# Nanobody mutations against KefF

The target was KefF, a K+/H+ antiporter ancillary protein.

Target sequence: MKNILVLFSHPKFEKSRANVILVDKIKDKEGVTFHDLYERYPDFNIDVDAEKALMSAHDIIIFHHPFYWYSCPPLMKQWIDVVLEFGWAYGPNGTALQSKKCLNVITTGGSRELYCSQGSNSYSVTEFLRPFEQTANLCGMQYLPPFAVMGTHRIPIEELHAYAEQYDRLLDVLQQNLKRADVRGFSFINDIPQLQTTDKI

Starting nanobody, numbered sequentially along the chain: QVQLQESGGGLVQAGGSLRLSCVASGRITDSNAMVWFRQAPGKERKFVAAILYKKTYYAESVKGRFTISRDNAKNTVHLQMNSLKPEDTAVYYCHSYDSRTGGAYWGKGTQVTVSS

Here is the predicted structure of the unmutated complex.
């Protein structure tokens, strides 16, 4: 069974209806390490060696964050900038992350239709996440499609709980060694058959 | 607050064996990521081995020679080092992360010296 590291980054977590529900569902799950970056590093003084230790003890890395300004909160960017070092994560002898899987888990107030060439945001979520994808590729990780919780400004709380159940199932599937072929052709990992539960069949 | 104390280092000839121990002052459970790092003089710390739940992880340079194990009843993690090489010479550090509290701790290290 694979170990999952959830790198959680939210500067105002307690005020996020969506993230409180999602995190509460998964934070105590066996084989899942929930790592709250803003709680651990409110001053942005990241202990790089400690973060490398965490990365080394996990098979799957999840960047879980709100989709702030089409990207992530600044502490997650700081984490990426200082933890993913030359000669460790990439470059000569930089093989520490080879073959690990990674993906983004994002929350956004907007709906899926806003993220296309005809929508107000002009680009898909996948296109906005290209920097994460390329970062993963440079480090030799297998980048998977994102899990997206969308419409969080407007959807009812019952739908947020449904997303949380889907997130829990995603973690089960990832722990059972989800293959890259299983996600081929999907823009969102939400949509793979393995996440479509018996209550939909 | 957890304190970590490494022991078992020393001088050994190439091809020999050593067993390192890391004793924690607080409770260790399977949810603690326990990691060994090493640091050669003038070099950065490098990952050696880790244990989390029932899985173990090894750097390629030590795979097949080193074995990490844990005894939660004694709050202890071990690193069995066999077929030691001069390039294994370093200070070995124990590191603990507790996902329930977010606490992360480093030991003070133990010296391993492998002579040819």
């Amino acid at each position: 069974m694979k170990n999952i590291l959830v790198l959680f980054s939210h500067p105002k977590f307690e005020k996020s209806r969506a993230n409180v529900i999602l995190v509460d569902k998964i934070k105590d799950k066996e084989g899942v390490t929930f790592h709250d970056l803003y709680e651990r590093y409110p001053d942005f003084n990241i202990d790089v060696d400690a973060e490398k230790a965490l990365m080394s003890a996990h098979d799957i890395i999840i960047f879980h964050h709100p989709f702030y300004w089409y990207s992530c909160p600044p502490l997650m960017k700081q984490w990426i900038d200082v933890v993913l070092e030359f000669g460790w994560a990439y470059g000569p002898n930089g093989t520490a992350l080879q073959s690990k899987k990674c993906l983004n888990v994002i929350t956004t107030g907007g709906s899926r239709e806003l993220y296309c060439s005809q929508g107000s945001n002009s680009y898909s979520v996948t296109e906005f996440l290209r920097p994460f994808e390329q970062t993963a590729n440079l480090c030799g990780m297998q980048y998977l499609p994102p899990f997206a919780v969308m419409g969080t400004h407007r959807i009812p709380i019952e739908e947020l709980h449904a997303y949380a159940e889907q997130y829990d199932r995603l973690l089960d599937v990832l722990q059972q060694n989800l293959k890259r072929a299983d996600v081929r052709g999907f823009s969102f990992i939400n949509d793979i058959p393995q996440l479509q539960t018996t209550d939909k069949i | 607050q957890v304190q970590l104390q490494e022991s078992g280092g020393g001088l050994v000839q190439a091809g020999g064996s050593l067993r390192l121990s890391c004793v924690a002052s607080g409770r260790i459970t399977d949810s603690n990521a326990m990691v060994w790092f090493r640091q050669a003089p003038g070099k950065e710390r490098k990952f050696v081995a880790a244990i989390l739940y029932k899985k173990t992880y090894y750097a390629e340079s030590v795979k097949g020679r080193f074995t990490i194990s844990r005894d939660n009843a004694k709050n202890t993690v071990h690193l069995q080092m066999n077929s030691l090489k001069p390039e294994d010479t370093a200070v070995y550090y124990c590191h603990s992360y507790d996902s329930r509290t977010g606490g992360a701790y480093w030991g003070k290290g133990t010296q391993v010296t492998v002579s040819s």

All structures and mutation effects were inferred from computational predictions, not measured.

## Step 1: Leu52Thr + Tyr97Gln

In the binder's CDR2, Leu52 contacted target Asn3 and His58, hydrogen-bonding to Asn3 through its backbone. CDR3 Tyr97 lay against target Thr33, His35 and Leu54 and hydrogen-bonded to His35. Predicted binding was greatly reduced. No reliable pose emerged, and lost nonpolar surface at either position could have been responsible.

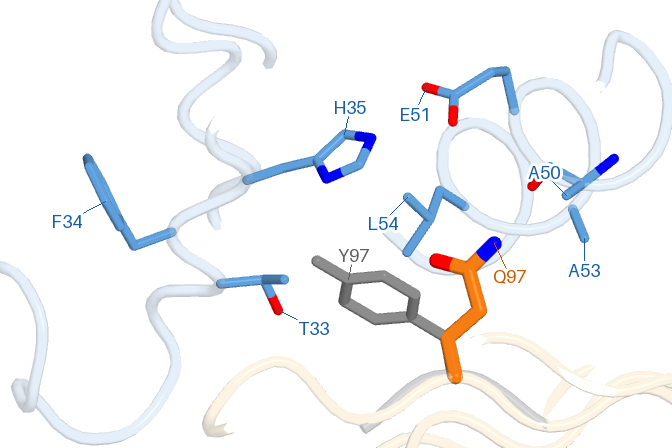
Tyr97Gln overlaid on the earlier pose near target Thr33, His35 and Leu54, with the old side chain gray, the new one orange and target residues blue. Throughout, dashed lines are the polar contacts of just the one model drawn; the text counts only contacts that most of the models share.

## Step 2: Tyr97Glu

Binder Tyr97, which bridged target Thr33, His35 and Leu54, was mutated alone. The modelled interaction got much weaker, with no dependable placement. Removing the ring probably left this patch poorly covered in the starting design.

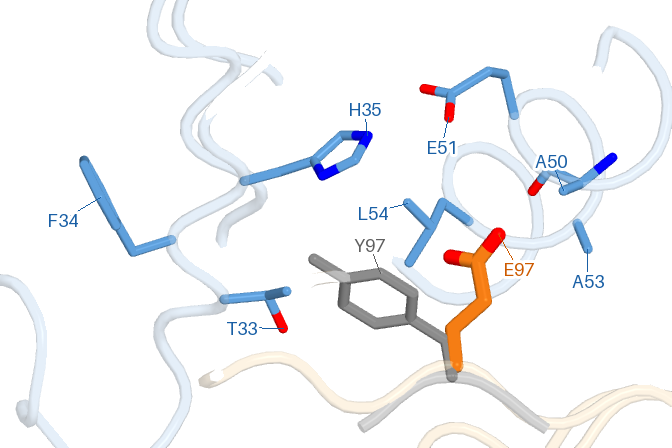
Tyr97Glu overlaid on the earlier pose near target Thr33, His35 and Leu54.

## Step 3: Tyr53Phe + Tyr57Trp

Binder Tyr53 rested on target Glu30 and Gly31. Binder Tyr57 lay along target Ala57, His58 and Asp59, hydrogen-bonding to Asn3, Asp59 and the Ala57 backbone. Predicted binding was far weaker, and the pose was uncertain. Tryptophan's bulk and lack of a hydroxyl may have disrupted those bonds, though the mutations were not separated.

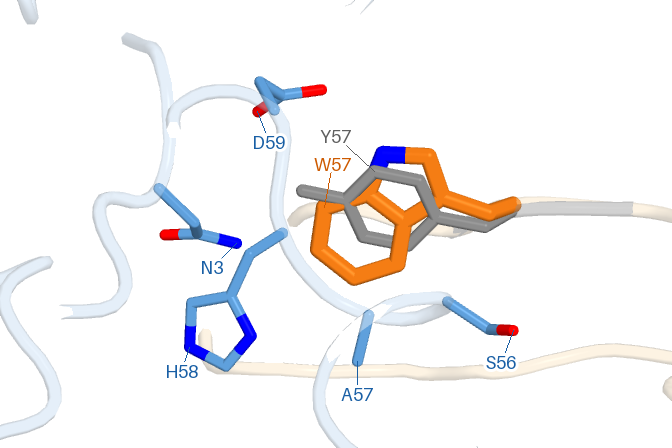
Tyr57Trp overlaid on the earlier pose near target Asn3, Ala57 and Asp59.

## Step 4: Tyr57Asn

Asparagine replaced the binder tyrosine bonded to target Asn3, Ala57 and Asp59. Predicted binding was reduced. Asn57 only grazed target Ser56, Ala57 and Asp59, so although polar, it was probably too short to reach the same partners.

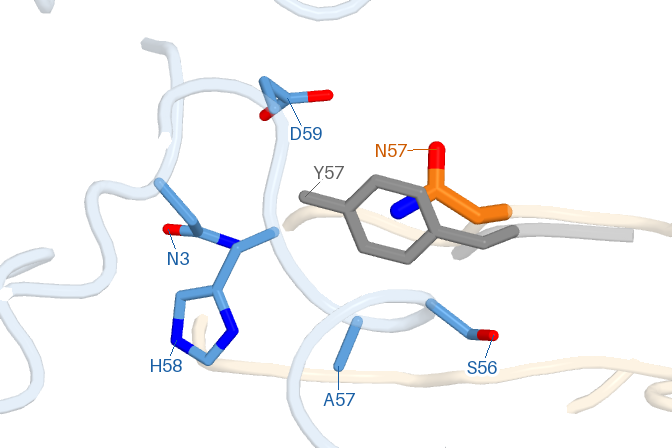
Tyr57Asn beside target Asn3, Ser56, Ala57 and Asp59.

## Step 5: Ala33Leu

Binder Ala33, in CDR1, made only faint contact with target Ala57. Predicted binding improved, and this variant replaced the starting design as the incumbent. Leu33 reached target Leu54 and Ala57, likely filling space against a nonpolar helix face. Binder Trp106 also gained a hydrogen bond to target Asp47, while binder Ala50 and Tyr57 lost some packing.

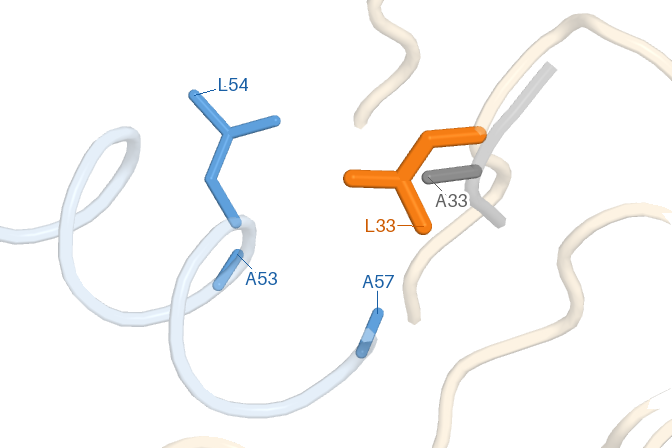
Ala33Leu beside target Ala53, Leu54 and Ala57.

## Step 6: Leu33Phe

The binder's new leucine, seated on target Leu54 and Ala57, was enlarged. The modelled interaction got much weaker. Phe33 kept both contacts and added target Ala53, but binder Phe47 came away from target Ser56. The rigid ring may have shifted the nanobody, though the contacts did not clearly explain so large a loss.

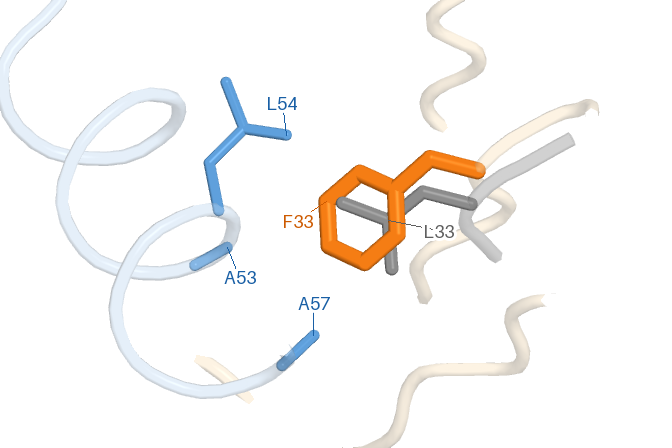
Leu33Phe beside target Ala53, Leu54 and Ala57.

## Step 7: Leu52Pro + Tyr57Phe

Both binder residues hydrogen-bonded to target Asn3, and Tyr57 also bonded to target Ala57 and Asp59. Predicted binding fell sharply, leaving no trustworthy pose. Proline constrains the backbone and lacks an amide hydrogen, while phenylalanine lacks the hydroxyl, so either could have broken this network.

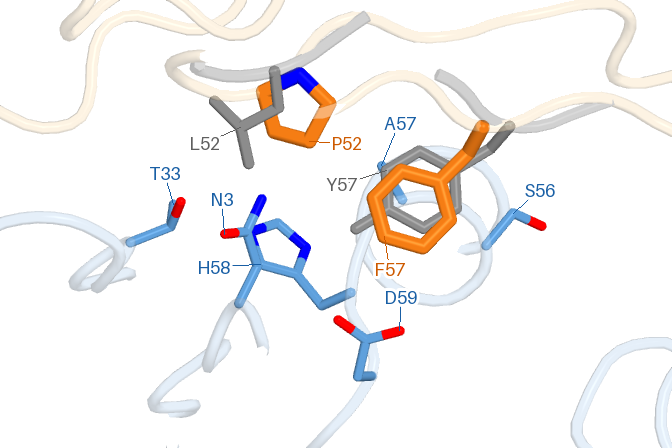
Leu52Pro + Tyr57Phe near target Asn3, Ala57, His58 and Asp59.

## Step 8: Tyr57Arg + Tyr97Arg

Binder Tyr57 held its bonds to target Asn3, Ala57 and Asp59, and binder Tyr97 covered target Thr33, His35 and Leu54. Predicted binding was much weaker. Arg57 formed a salt bridge with target Asp59 and bonded to the Ser56 and Ala57 backbones but missed Asn3. Arg97 kept target His35 and Leu54 but lost Thr33. The new bonds apparently could not offset losing both rings.

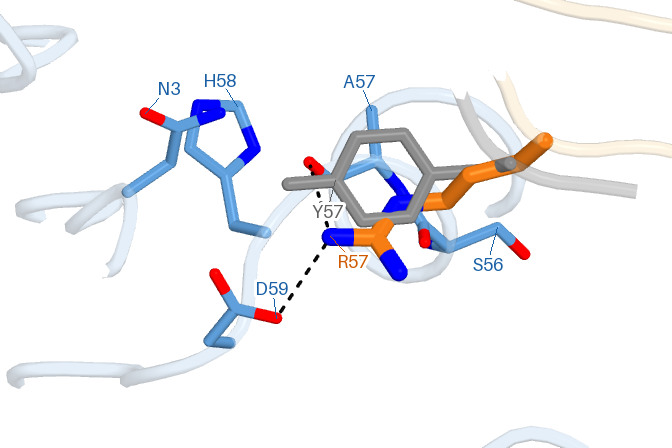
Tyr57Arg beside target Asn3, Ser56, Ala57 and Asp59.

## Step 9: Tyr53Phe

Binder Tyr53, lying on target Glu30 and Gly31, lost only its hydroxyl. Predicted binding was stronger, giving a new incumbent. Phe53 settled on target Gly31 and Val32, a less polar spot that plausibly suited a plain ring, although a few contacts elsewhere lapsed. In hindsight, Tyr57Trp was the likelier cause of the loss in step 3.

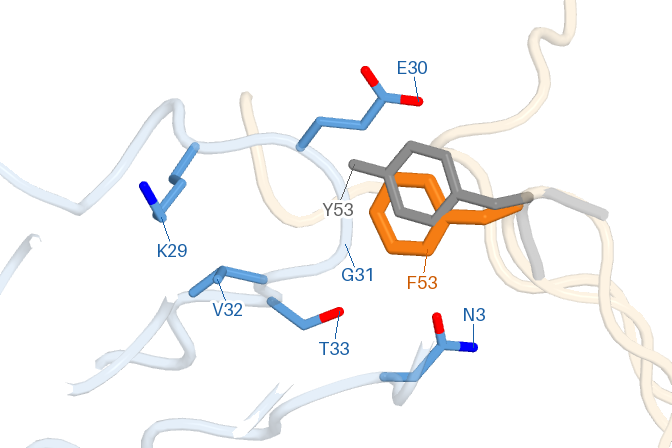
Tyr53Phe beside target Glu30, Gly31 and Val32.

## Step 10: Ser99Thr + Gly102Ala

In the binder's CDR3, Ser99 brushed target Thr33 and Phe34, and Gly102 brushed target Arg40. The modelled interaction got weaker. Thr99 packed against target Thr33, and Ala102 remained at the fringe of target Arg40. These contacts did not account for the decline.

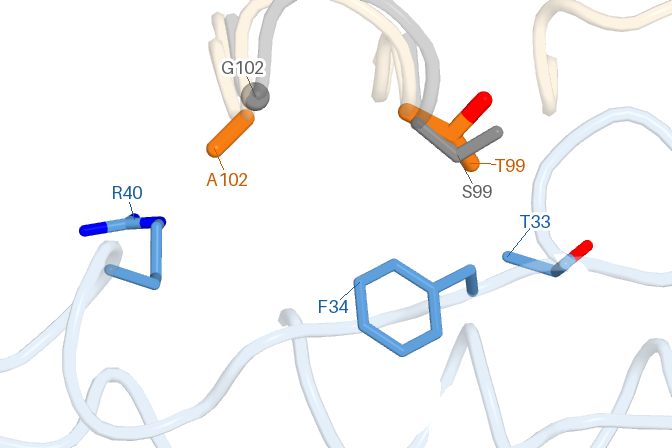
Ser99Thr + Gly102Ala near target Thr33, Phe34 and Arg40.

## Step 11: Asn32Thr + Gly102Leu

Binder Asn32 had no persistent target contact, and binder Gly102 scarcely reached target Arg40. Predicted binding improved, and both mutations entered the incumbent. Thr32 also stayed clear of the target, whereas Leu102 lay against target Glu39, perhaps using the carbon portion of that side chain. An indirect contribution from Thr32 could not be excluded.

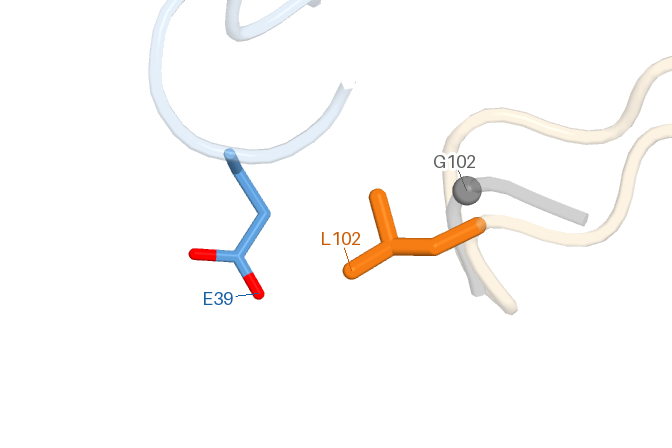
Gly102Leu beside target Glu39.

## Step 12: Leu52Pro + Tyr57Asp

Binder Leu52 contacted target Ala57 and His58 and bonded to Asn3, while binder Tyr57 bonded to target Asn3, Ala57 and Asp59. A large drop in predicted binding followed, with no credible pose. Proline may have distorted CDR2, and aspartate would have brought a short, negative side chain near target Asp59.

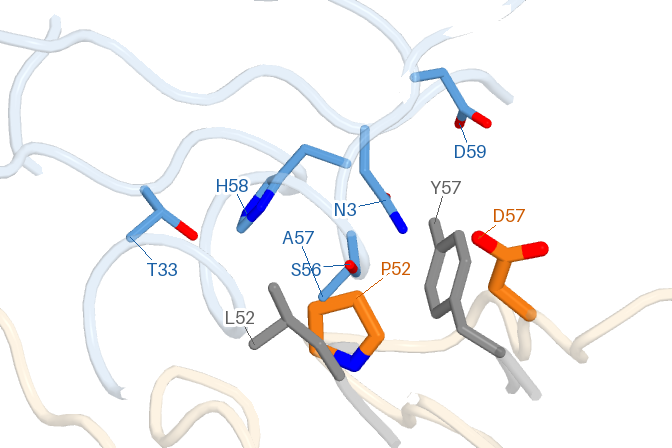
Leu52Pro + Tyr57Asp near target Asn3, Ala57, His58 and Asp59.

## Step 13: Tyr57Phe + Leu102Ser

These mutations removed the hydroxyl from binder Tyr57, partner of target Asn3 and Asp59, and shortened binder Leu102, which rested on target Glu39. Predicted binding was greatly reduced. Phe57 retained only packing on target Ala57, and binder Leu52 lost its bond to target Asn3. Ser102 merely skimmed target Asp36, Glu39 and Arg40. Both the lost bonds and the lost packing probably mattered.

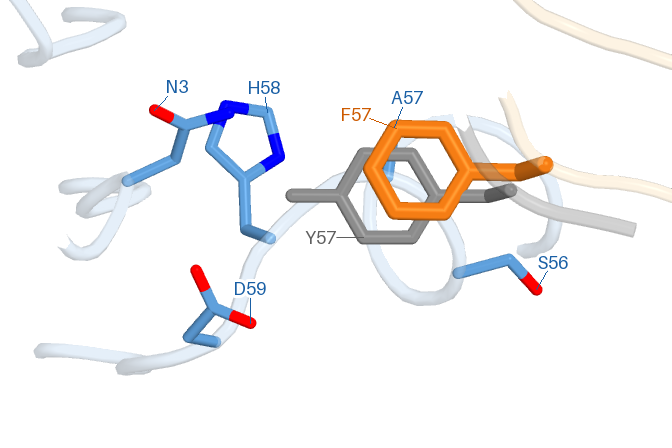
Tyr57Phe beside target Asn3, Ala57 and Asp59.

## Step 14: Val35Lys

Binder Val35, in CDR1, sat against target Ala53. The modelled interaction got far weaker, and the nanobody could not be placed reliably. A long, charged side chain was probably hard to accommodate against this nonpolar part of the helix.

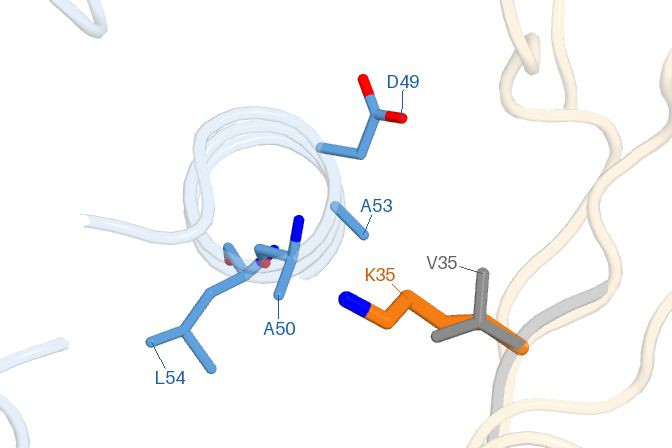
Val35Lys overlaid on the earlier pose near target Ala50, Ala53 and Leu54.

## Step 15: Tyr97Glu + Ser99Thr

Binder Tyr97 touched target Leu54 and hydrogen-bonded to His35, while binder Ser99 now bonded to the backbone of target Phe34. Predicted binding was stronger, and the pair was kept. Glu97 lay against target Ala50 and Leu54. Thr99 preserved the backbone bond and covered target Thr33, His35 and Leu54, the tyrosine's original patch. This handover may explain why mutations that fared poorly in steps 2 and 10 helped together, although the incumbent had also changed.

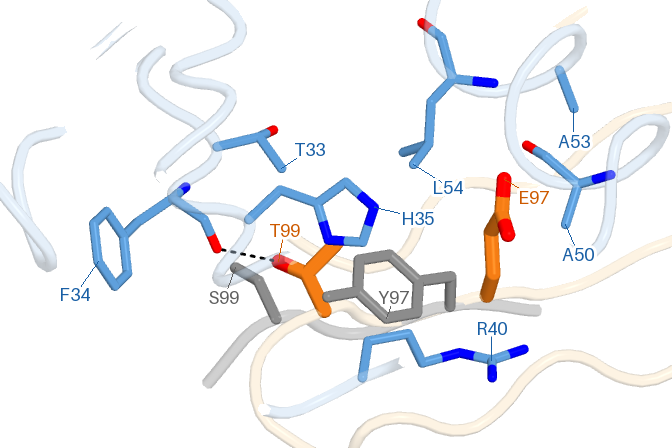
Tyr97Glu + Ser99Thr near target Thr33, Phe34, His35, Ala50 and Leu54.

## Final design

The best design carried Asn32Thr + Ala33Leu + Tyr53Phe + Tyr97Glu + Ser99Thr + Gly102Leu. Its interface was confidently modelled, and its predicted binding was far stronger than at the start.

Final sequence: QVQLQESGGGLVQAGGSLRLSCVASGRITDSTLMVWFRQAPGKERKFVAAILFKKTYYAESVKGRFTISRDNAKNTVHLQMNSLKPEDTAVYYCHSEDTRTLGAYWGKGTQVTVSS

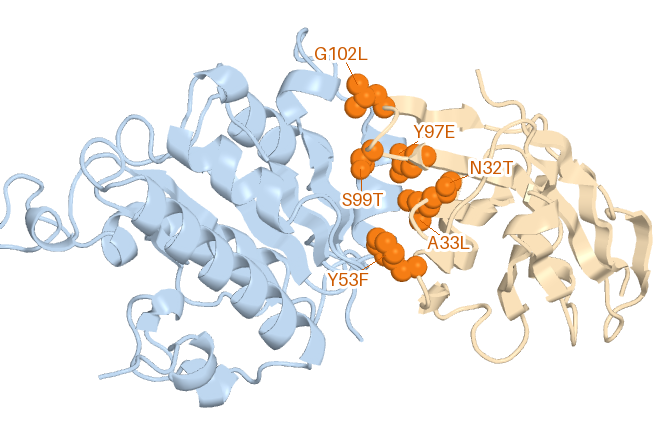
The final complex, with the target pale blue, the binder pale orange and side chains that differ from the start as orange spheres.

## What KefF wants from a binder

The predictions favored a hydrogen-bond network around target Asn3, Ala57 and Asp59, supplied by binder Tyr57 and the Leu52 backbone. Every variant replacing Tyr57 had weaker predicted binding, though only asparagine was tested alone. Alongside, binder Lys54 and Lys55 formed modelled salt bridges with target Glu30 and Asp59, respectively.

Elsewhere, the predictions favored well-fitted nonpolar groups: leucine at binder position 33 for the target's Ala53 and Leu54, and phenylalanine at 53 for target Gly31 and Val32. Leucine at 102 appeared to suit target Glu39 and Arg40. Target Thr33, His35 and Leu54 seemed to need cover, first from binder Tyr97 and later from Thr99 paired with Glu97.

The predictions argued against phenylalanine at binder position 33, lysine at 35, and removing Tyr97 without covering its patch. Proline and threonine at 52 were also suspect, although neither was tested alone.